# Designing a minibinder for tobacco pathogenesis-related protein R

An arginine in acidic company marks the binding site on the major form of pathogenesis-related protein R from Nicotiana tabacum. Here, a 78-residue minibinder meets that site. All structures and outcomes below are computed predictions, plausible but untested by experiment.

Target sequence: ATFDIVNKCTYTVWAAASPGGGRRLDSGQSWSINVNPGTVQARIWGRTNCNFDGSGRGNCETGDCNGMLECQGYGKAPNTLAEFALNQPNQDFVDISLVDGFNIPMEFSPTNGGCRNLRCTAPINEQCPAQLKTQGGCNNPCTVIKTNEYCCTNGPGSCGPTDLSRFFKERCPDAYSYPQDDPTSLFTCPSGTNYRVVFCP

Starting binder: QKEFTFENAMAALEELIEEIEEEGIEFSLDDHEIYADLYKKLREKGYPAELIYKVTKFMRDVGIFKEENKEYWEKLKQ

In silico complex, binder last:
């Protein structure tokens, strides 16, 4: 599948994909990547306030993937995530997840309109509860508090939504707000769909 | 007949992780390849793909989640 990654923010975003790598996108720039059929456990996200040297080594304020421009694995919270599994086998599974927090508004949508456009574009950073604020983003309570109440650490069925997860869910109803938010957060597209991920749509 | 529930898929996932640890394979929770391998092994056991997506995402999101297995999961984090 083809993924068109577009930066419509007024600031630079260093796009990241696992698998796929990473690339600097100045305002208005795009990056098209091909993701192999049958790819699972995949993520696309944006990184902010990065500094990389000529070898592609450095760091990012949000979404940093072990200091590498070309990510070889997942990034560090906070980061808004587009997550997907392709060709399983007749449909793709897609989601936006805020369980790793929020940094950049995002749309994750099919290019041909064959399934739902997923969006999380509310002013989450501006409205972030004080206890969840961090540099460049808004943490999910699961990543920073790490108790069963917020992160379901006692296993499936052991937790539910909280006031802190509802902060995210009310602003981004399509996105995962806590680890077991599947009924309102997991969506499908036809197998063979191509996608667009837009930062600051 | 085998019932495909979130709880049963989660238990199967835990057994697979125990097998990985018994083999001495070191892994990181940010390693895409480990999660992809676990996904595919659950598919081989016959679990429906949607259930596997949810369960593996849950595991990625929470890491250590059962108190009775806490010592086991702490060893995985070394």
């Amino acid at each position: 599948a083809t993924f068109d990654i577009v930066n419509k923010c007024t600031y630079t975003v260093w796009a990241a994909a696992s698998p796929g790598g990473g690339r600097r996108l100045d305002s208005g720039q795009s990056w098209s990547i091909n993701v192999n059929p049958g790819t699972v456990q995949a993520r696309i996200w944006g990184r902010t306030n990065c500094n990389f040297d000529g070898s592609g080594r450095g760091n990012c304020e949000t979404g940093d993937c072990n200091g590498m421009l070309e990510c070889q694995g997942y990034g560090k919270a906070p980061n808004t995530l587009a997550e997907f599994a392709l060709n399983q086998p007749n449909q793709d599974f897609v989601d936006i997840s805020l369980v790793d927090g929020f940094n950049i508004p995002m749309e994750f949508s099919p290019t041909n309109g064959g399934c739902r456009n997923l969006r999380c574009t509310a002013p989450i950073n501006e409205q972030c509860p004080a206890q969840l604020k961090t540099q460049g983003g808004c943490n999910n309570p699961c990543t920073v508090i790490k108790t069963n109440e917020y992160c379901c650490t006692n296993g499936p069925g052991s937790c539910g939504p909280t006031d802190l997860s509802r902060f995210f869910k009310e602003r981004c109803p399509d996105a995962y707000s806590y680890p077991q938010d599947d009924p309102t957060s997991l969506f499908t597209c036809p197998s063979g769909t191509n996608y667009r991920v837009v930062f600051c749509p | 007949q085998k019932e495909f529930t979130f709880e049963n898929a989660m238990a199967a996932l835990e057994e697979l992780i125990e097998e990985i640890e018994e083999e001495g394979i070191e892994f990181s929770l940010d390693d895409h390849e480990i999660y992809a391998d676990l996904y595919k092994k659950l598919r081989e056991k016959g679990y429906p793909a949607e259930l596997i997506y949810k369960v593996t995402k849950f595991m990625r999101d929470v890491g250590i989640f059962k108190e009775e297995n806490k010592e086991y999961w702490e060893k995985l984090k070394q």

That arginine is target Arg43, and the acids are Glu83, Asp95 and Asp100. The binder lays its third helix along them, while its second helix meets target Gln41 and Tyr74. Each variant is built on the reference, meaning the best design so far, beginning with the starting binder.

Variant 1. If the binder takes on Tyr53Trp, its engagement with the target will likely be preserved. This third-helix position still rests against target Phe84, Ala85, Phe93 and Leu186. Hydrogen bonds to target Asp95 and the Glu83 backbone disappear, perhaps offset by added packing against Gln41 and Glu83. The reference stays.

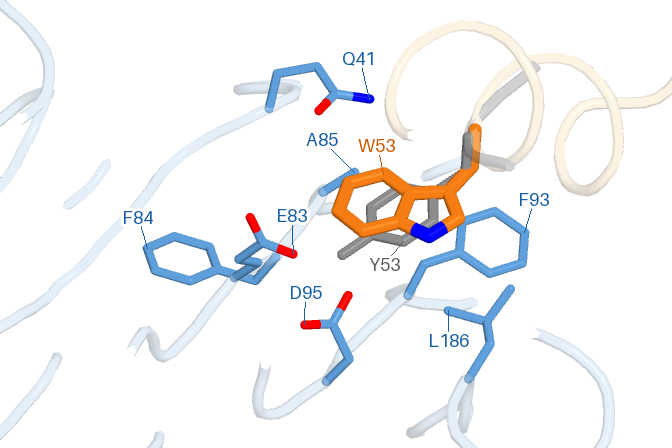
Tyr53Trp, with the old side chain gray, the new one orange, and target residues including Phe93 and Asp95 blue. Throughout, dashed lines are the polar contacts of just the one model drawn; the description keeps to bonds found in a majority of the models.

Variant 2. Leu29Tyr, Ala49Leu, Tyr53Trp and Arg60Trp: a worse predicted binder. Tyr29 leans on target Tyr74, Leu49 keeps alanine's partners, and Trp53 trades its hydrogen bonds for one to target Tyr176. Trp60 gives up the salt bridge to target Glu83. The binder shifts, possibly to accommodate the combined bulk.

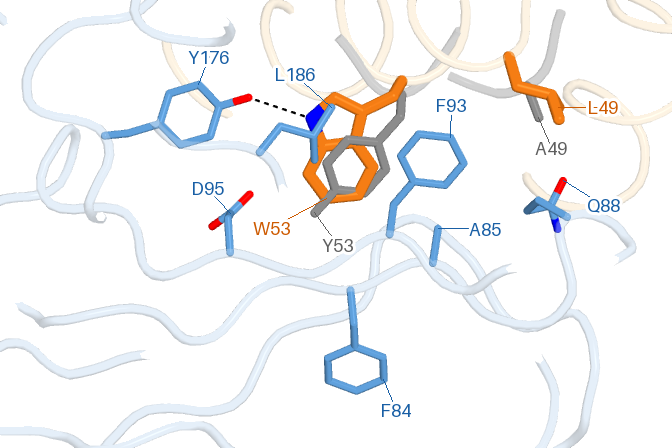
Tyr53Trp and Ala49Leu beside target Gln88, Phe93 and Tyr176.

Variant 3. With Tyr53Phe and Lys57His, the binder's modelled hold loosens. Phe53 keeps its packing but lacks the hydroxyl that bonded to target Asp95. The shorter His57 replaces a salt bridge to target Glu83 with a hydrogen bond and loses Ser97 and Tyr176. Either mutation could be responsible.

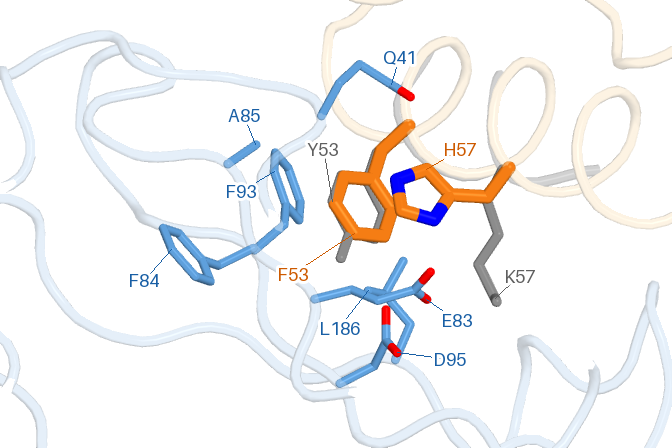
Tyr53Phe and Lys57His near target Glu83, Phe93 and Asp95.

Variant 4. Predicted binding after Arg60Phe is better than that of the reference. This third-helix arginine bonded to target Gln41 and Glu83, but sat near the positive charge of target Arg43. Phenylalanine keeps only the packing against target Tyr74, so relief from repulsion may outweigh the lost bonds here. This becomes the reference.

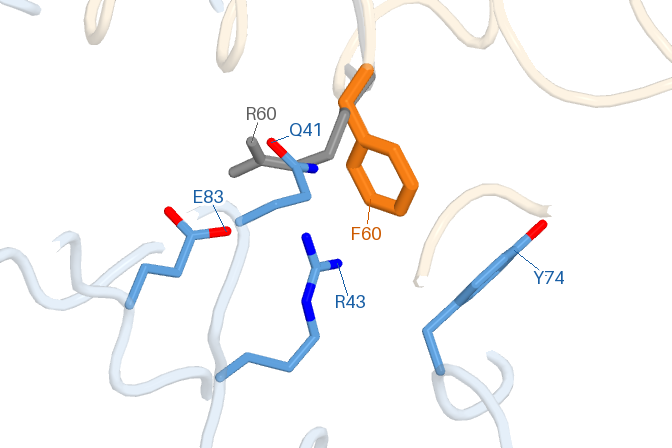
Arg60Phe among target Gln41, Arg43, Tyr74 and Glu83.

Variant 5. Grafting Arg43Lys, Phe60Arg, Ile64Glu and Glu68Arg onto the reference improves its predicted grip. Binder Lys43 keeps a hydrogen bond to target Gln88, and Arg60 regains its old partners. Two previously unengaged third-helix positions form salt bridges, Glu64 to target Arg43 and Arg68 to target Asp100. These plausibly drive the gain, though neither is tested alone. All four mutations carry forward.

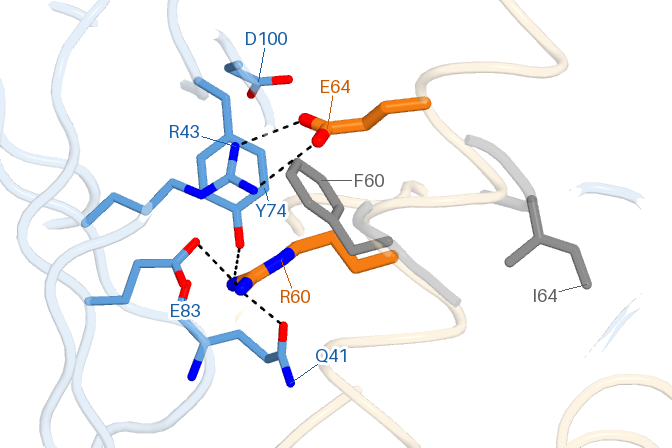
Phe60Arg and Ile64Glu near target Arg43, Glu83 and Asp100.

Variant 6. Within the binder, Phe6Ile, Asp30Tyr, Glu50Phe and Thr56Asn greatly decrease predicted affinity. Position 30 lets go of target Gly73 and Tyr74, while Asn56 engages target Gln41. Ile6 leaves target Pro156 and Phe50 leaves target Phe93, both now touching Leu186. With the whole binder displaced, no single mutation can take the blame.

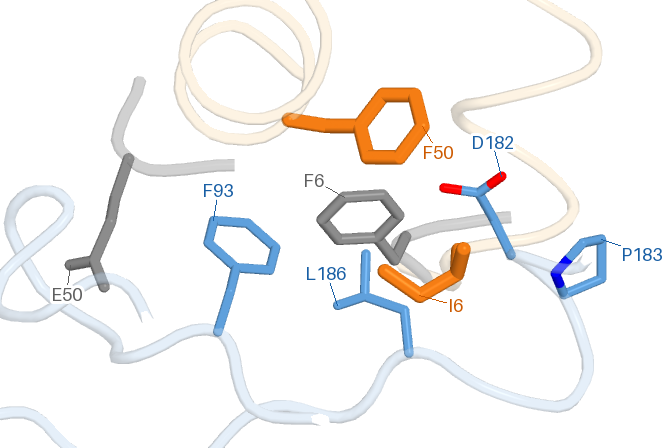
Phe6Ile and Glu50Phe near target Phe93 and Leu186, with the old binder overlaid on the new pose.

Variant 7. If the binder takes on His32Phe, its engagement will likely be impaired. This second-helix histidine hydrogen-bonds to target Ser18 and the backbones of Ser18 and Val40. Phenylalanine fills the same spot and reaches target Tyr74, which apparently does not make up for those bonds.

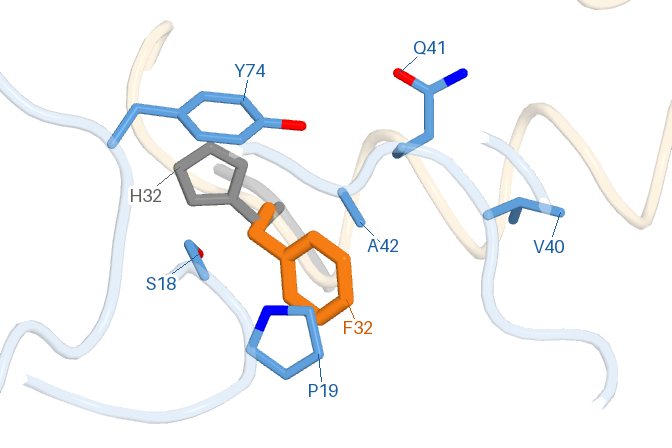
His32Phe near target Ser18, Val40 and Tyr74, with the binders superimposed.

Variant 8. Ala36Lys: no real change in predicted binding. The second-helix alanine only grazes target Val40, and lysine merely brushes Pro37 and Gly38 as well. Its charge finds no partner, and the mutation is not kept.

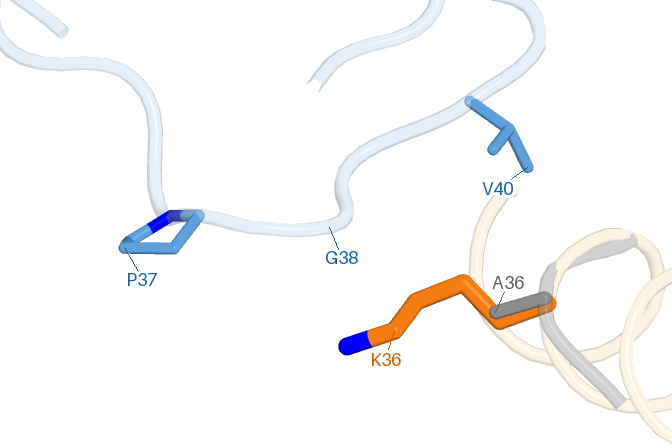
Ala36Lys beside target Pro37, Gly38 and Val40.

Variant 9. With His32Glu, the computed hold on the target loosens. Glutamate still bonds to target Ser18, but loses the bonds to the target backbone and the packing against Pro19 and Gln41. Polarity alone seems an incomplete substitute for histidine's hydrogen-bonding ring.

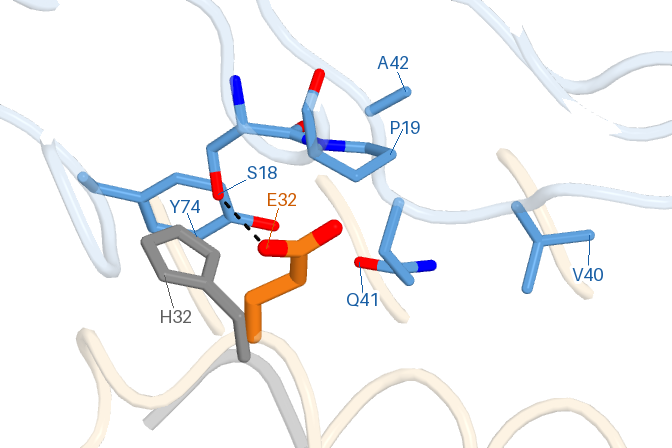
His32Glu near target Ser18, Pro19 and Gln41, with the binders superimposed.

Variant 10. Expected binding after Phe58Tyr is on par with that of the reference. The third-helix ring still lies against target Pro156 and Pro179, and its hydroxyl bonds to the backbones of Cys152 and Gly155. Those bonds may only repay the cost of taking the hydroxyl out of water. Phe58 stays.

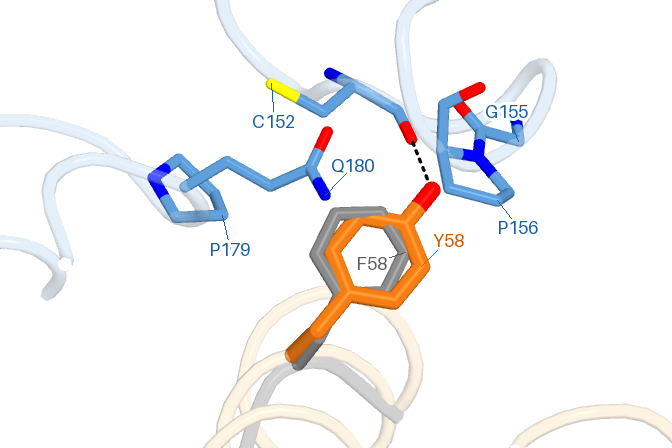
Phe58Tyr among target Cys152, Gly155, Pro156 and Pro179.

Variant 11. Grafting Asp30Leu onto the reference loosens its predicted grip. This loop aspartate nestles against target Gly73 and Tyr74, whereas leucine has only a backbone hydrogen bond to Tyr74. Binder His32 also loses target Ser18, suggesting that the disturbance spreads.

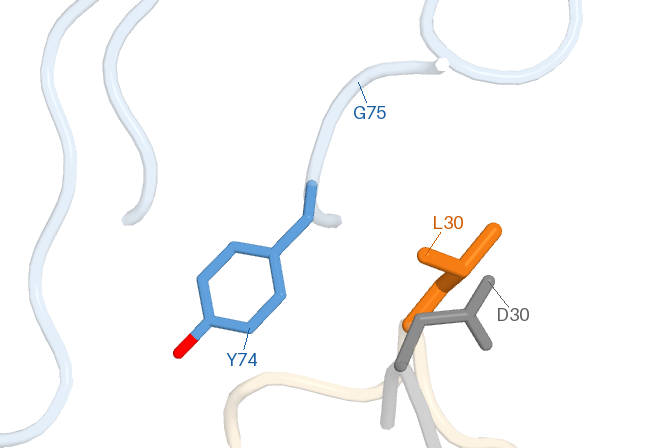
Asp30Leu beside target Tyr74 and Gly75, with the binders superimposed.

Variant 12. Together, His32Phe and Thr56Ile leave predicted affinity about the same. Phe32 again lacks histidine's hydrogen bonds, but Ile56 on the third helix presses against target Gln41, which threonine hardly reached. Since His32Phe alone is worse, Ile56 appears to compensate. Neither is kept.

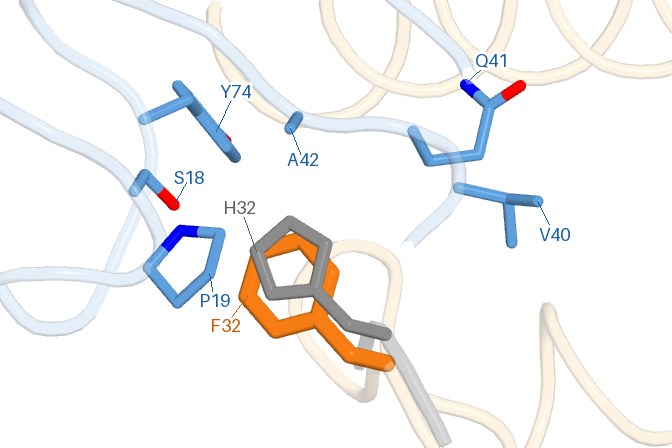
His32Phe near target Ser18, Pro19 and Gln41.

Variant 13. If the current reference takes on Arg60Phe, its engagement will likely be preserved. Phenylalanine trades polar bonds for packing against target Gln41, Arg43 and Tyr74. The same mutation helped in variant 4, but binder Glu64 now pairs with target Arg43, perhaps leaving less repulsion to relieve. Arg60 stays.

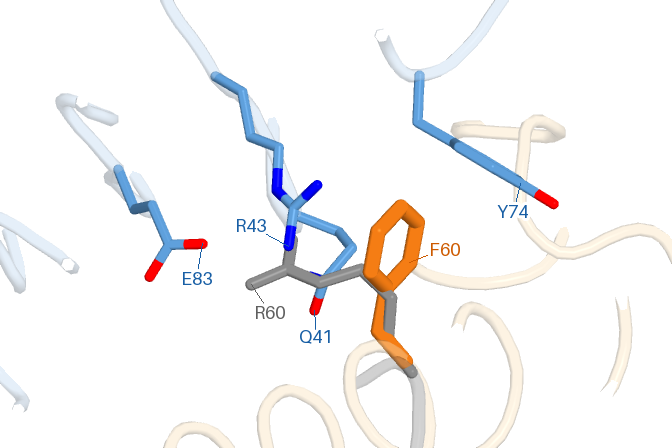
Arg60Phe beside target Gln41, Arg43, Tyr74 and Glu83.

Variant 14. Thr56Val: essentially no change in modelled binding. Swapping a hydroxyl for a methyl firms up contact with target Gln41, while binder Arg60 loses its packing against target Gln41 and Tyr74. The effects may cancel, and the reference stands.

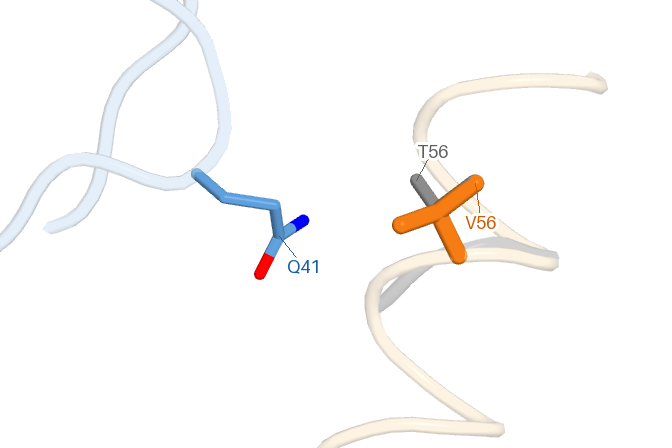
Thr56Val beside target Gln41.

Variant 15. With Phe6Leu, His32Ile, Tyr53Phe and Lys57Arg, the predicted hold loosens. Leu6 keeps its partners, and Arg57 adds a salt bridge to target Asp95. Ile32 loses the hydrogen bonds to target Ser18 and Val40, and Phe53 the one to target Asp95. Those losses are plausible causes, though not isolated here.

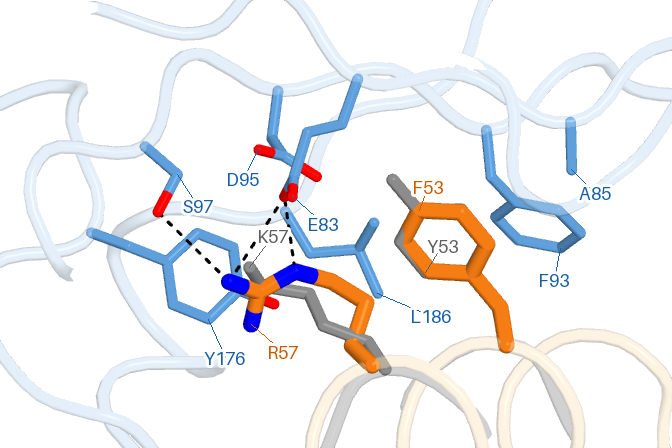
Tyr53Phe and Lys57Arg near target Glu83, Phe93 and Asp95.

Variant 16. Computed binding after Lys57Arg alone matches that of the reference. Arginine keeps lysine's contacts with target Glu83, Ser97 and Tyr176, and its extra bridge to Asp95 brings no evident gain. This points to the other mutations as the trouble in variant 15. Lys57 stays.

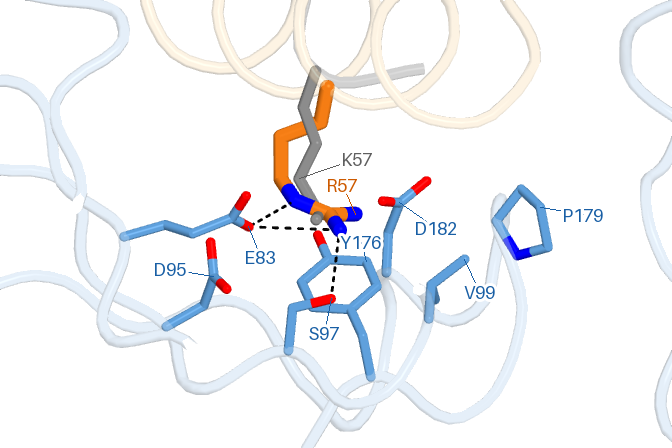
Lys57Arg among target Glu83, Asp95, Ser97 and Tyr176.

Variant 17. Grafting Phe6Thr onto the reference weakens its modelled grip. The first-helix phenylalanine spans target Pro156 and Gln180, while threonine reaches only Pro156. Reduced nonpolar coverage may explain the loss, though contacts around binder Asp30 also rearrange.

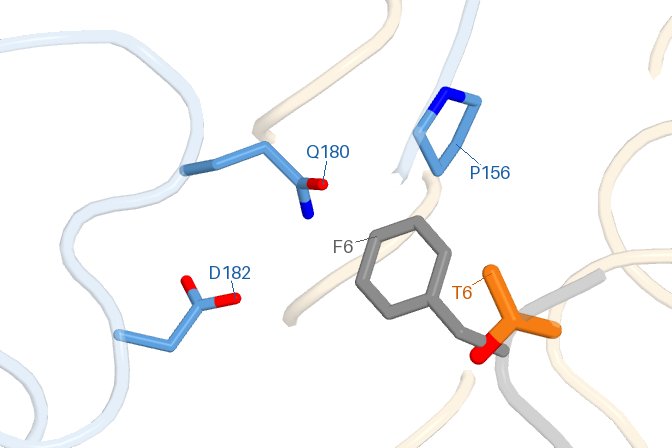
Phe6Thr near target Pro156, Gln180 and Asp182.

Variant 18. Within the binder, Lys43Tyr and Phe65Ile slightly increase predicted affinity. Tyr43 keeps the hydrogen bond to target Gln88, and Ile65 keeps the packing against target Cys142 and Cys151, so their own contacts do not explain the gain. Nearby, binder Glu64, Glu67 and Arg68 newly engage target Tyr74, which may contribute. Both mutations carry forward.

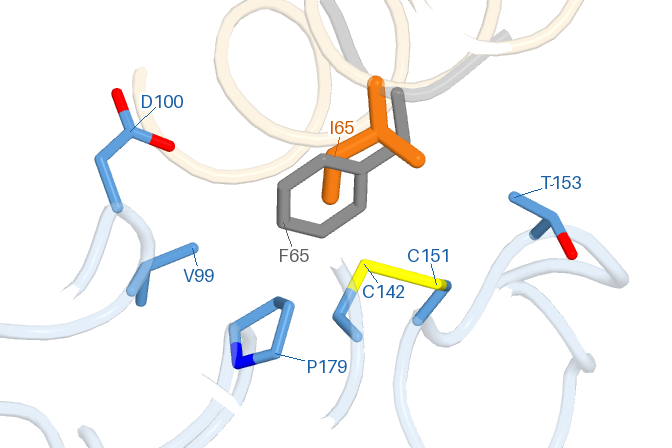
Phe65Ile near target Cys142, Cys151 and Thr153.

Variant 18 is the best design overall and is predicted to bind far better than the start. Its net mutations are Arg43Tyr, Ile64Glu, Phe65Ile and Glu68Arg.

Final binder: QKEFTFENAMAALEELIEEIEEEGIEFSLDDHEIYADLYKKLYEKGYPAELIYKVTKFMRDVGEIKERNKEYWEKLKQ

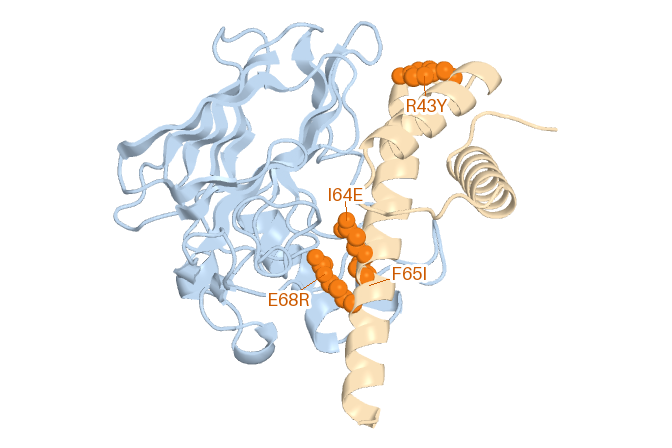
The final complex, with the target pale blue, the binder pale orange, and side chains that differ from the start as orange spheres.

The predictions favor a third helix that complements the target's charges: lysine or arginine at binder position 57 for target Glu83, an acid at 64 for target Arg43, and a base at 68 for target Asp100, the last two supported only as part of a group. With those in place, binder position 60 accepts arginine or phenylalanine.

Around these charges, the favored binder has aromatic rings at 6 and 58 against target Pro156, tyrosine or tryptophan at 53 beside target Phe93, a nonpolar side chain at 65, and a hydrogen-bonding one at 43. Binder Asp30 and His32 secure the target backbone around Tyr74 and Ser18. The predictions discourage hydrophobic replacements at 30, a small polar residue at 6, replacing His32 without compensation, and enlarging several interface side chains at once. Phenylalanine at 53 is also suspect, though it appears only alongside other mutations.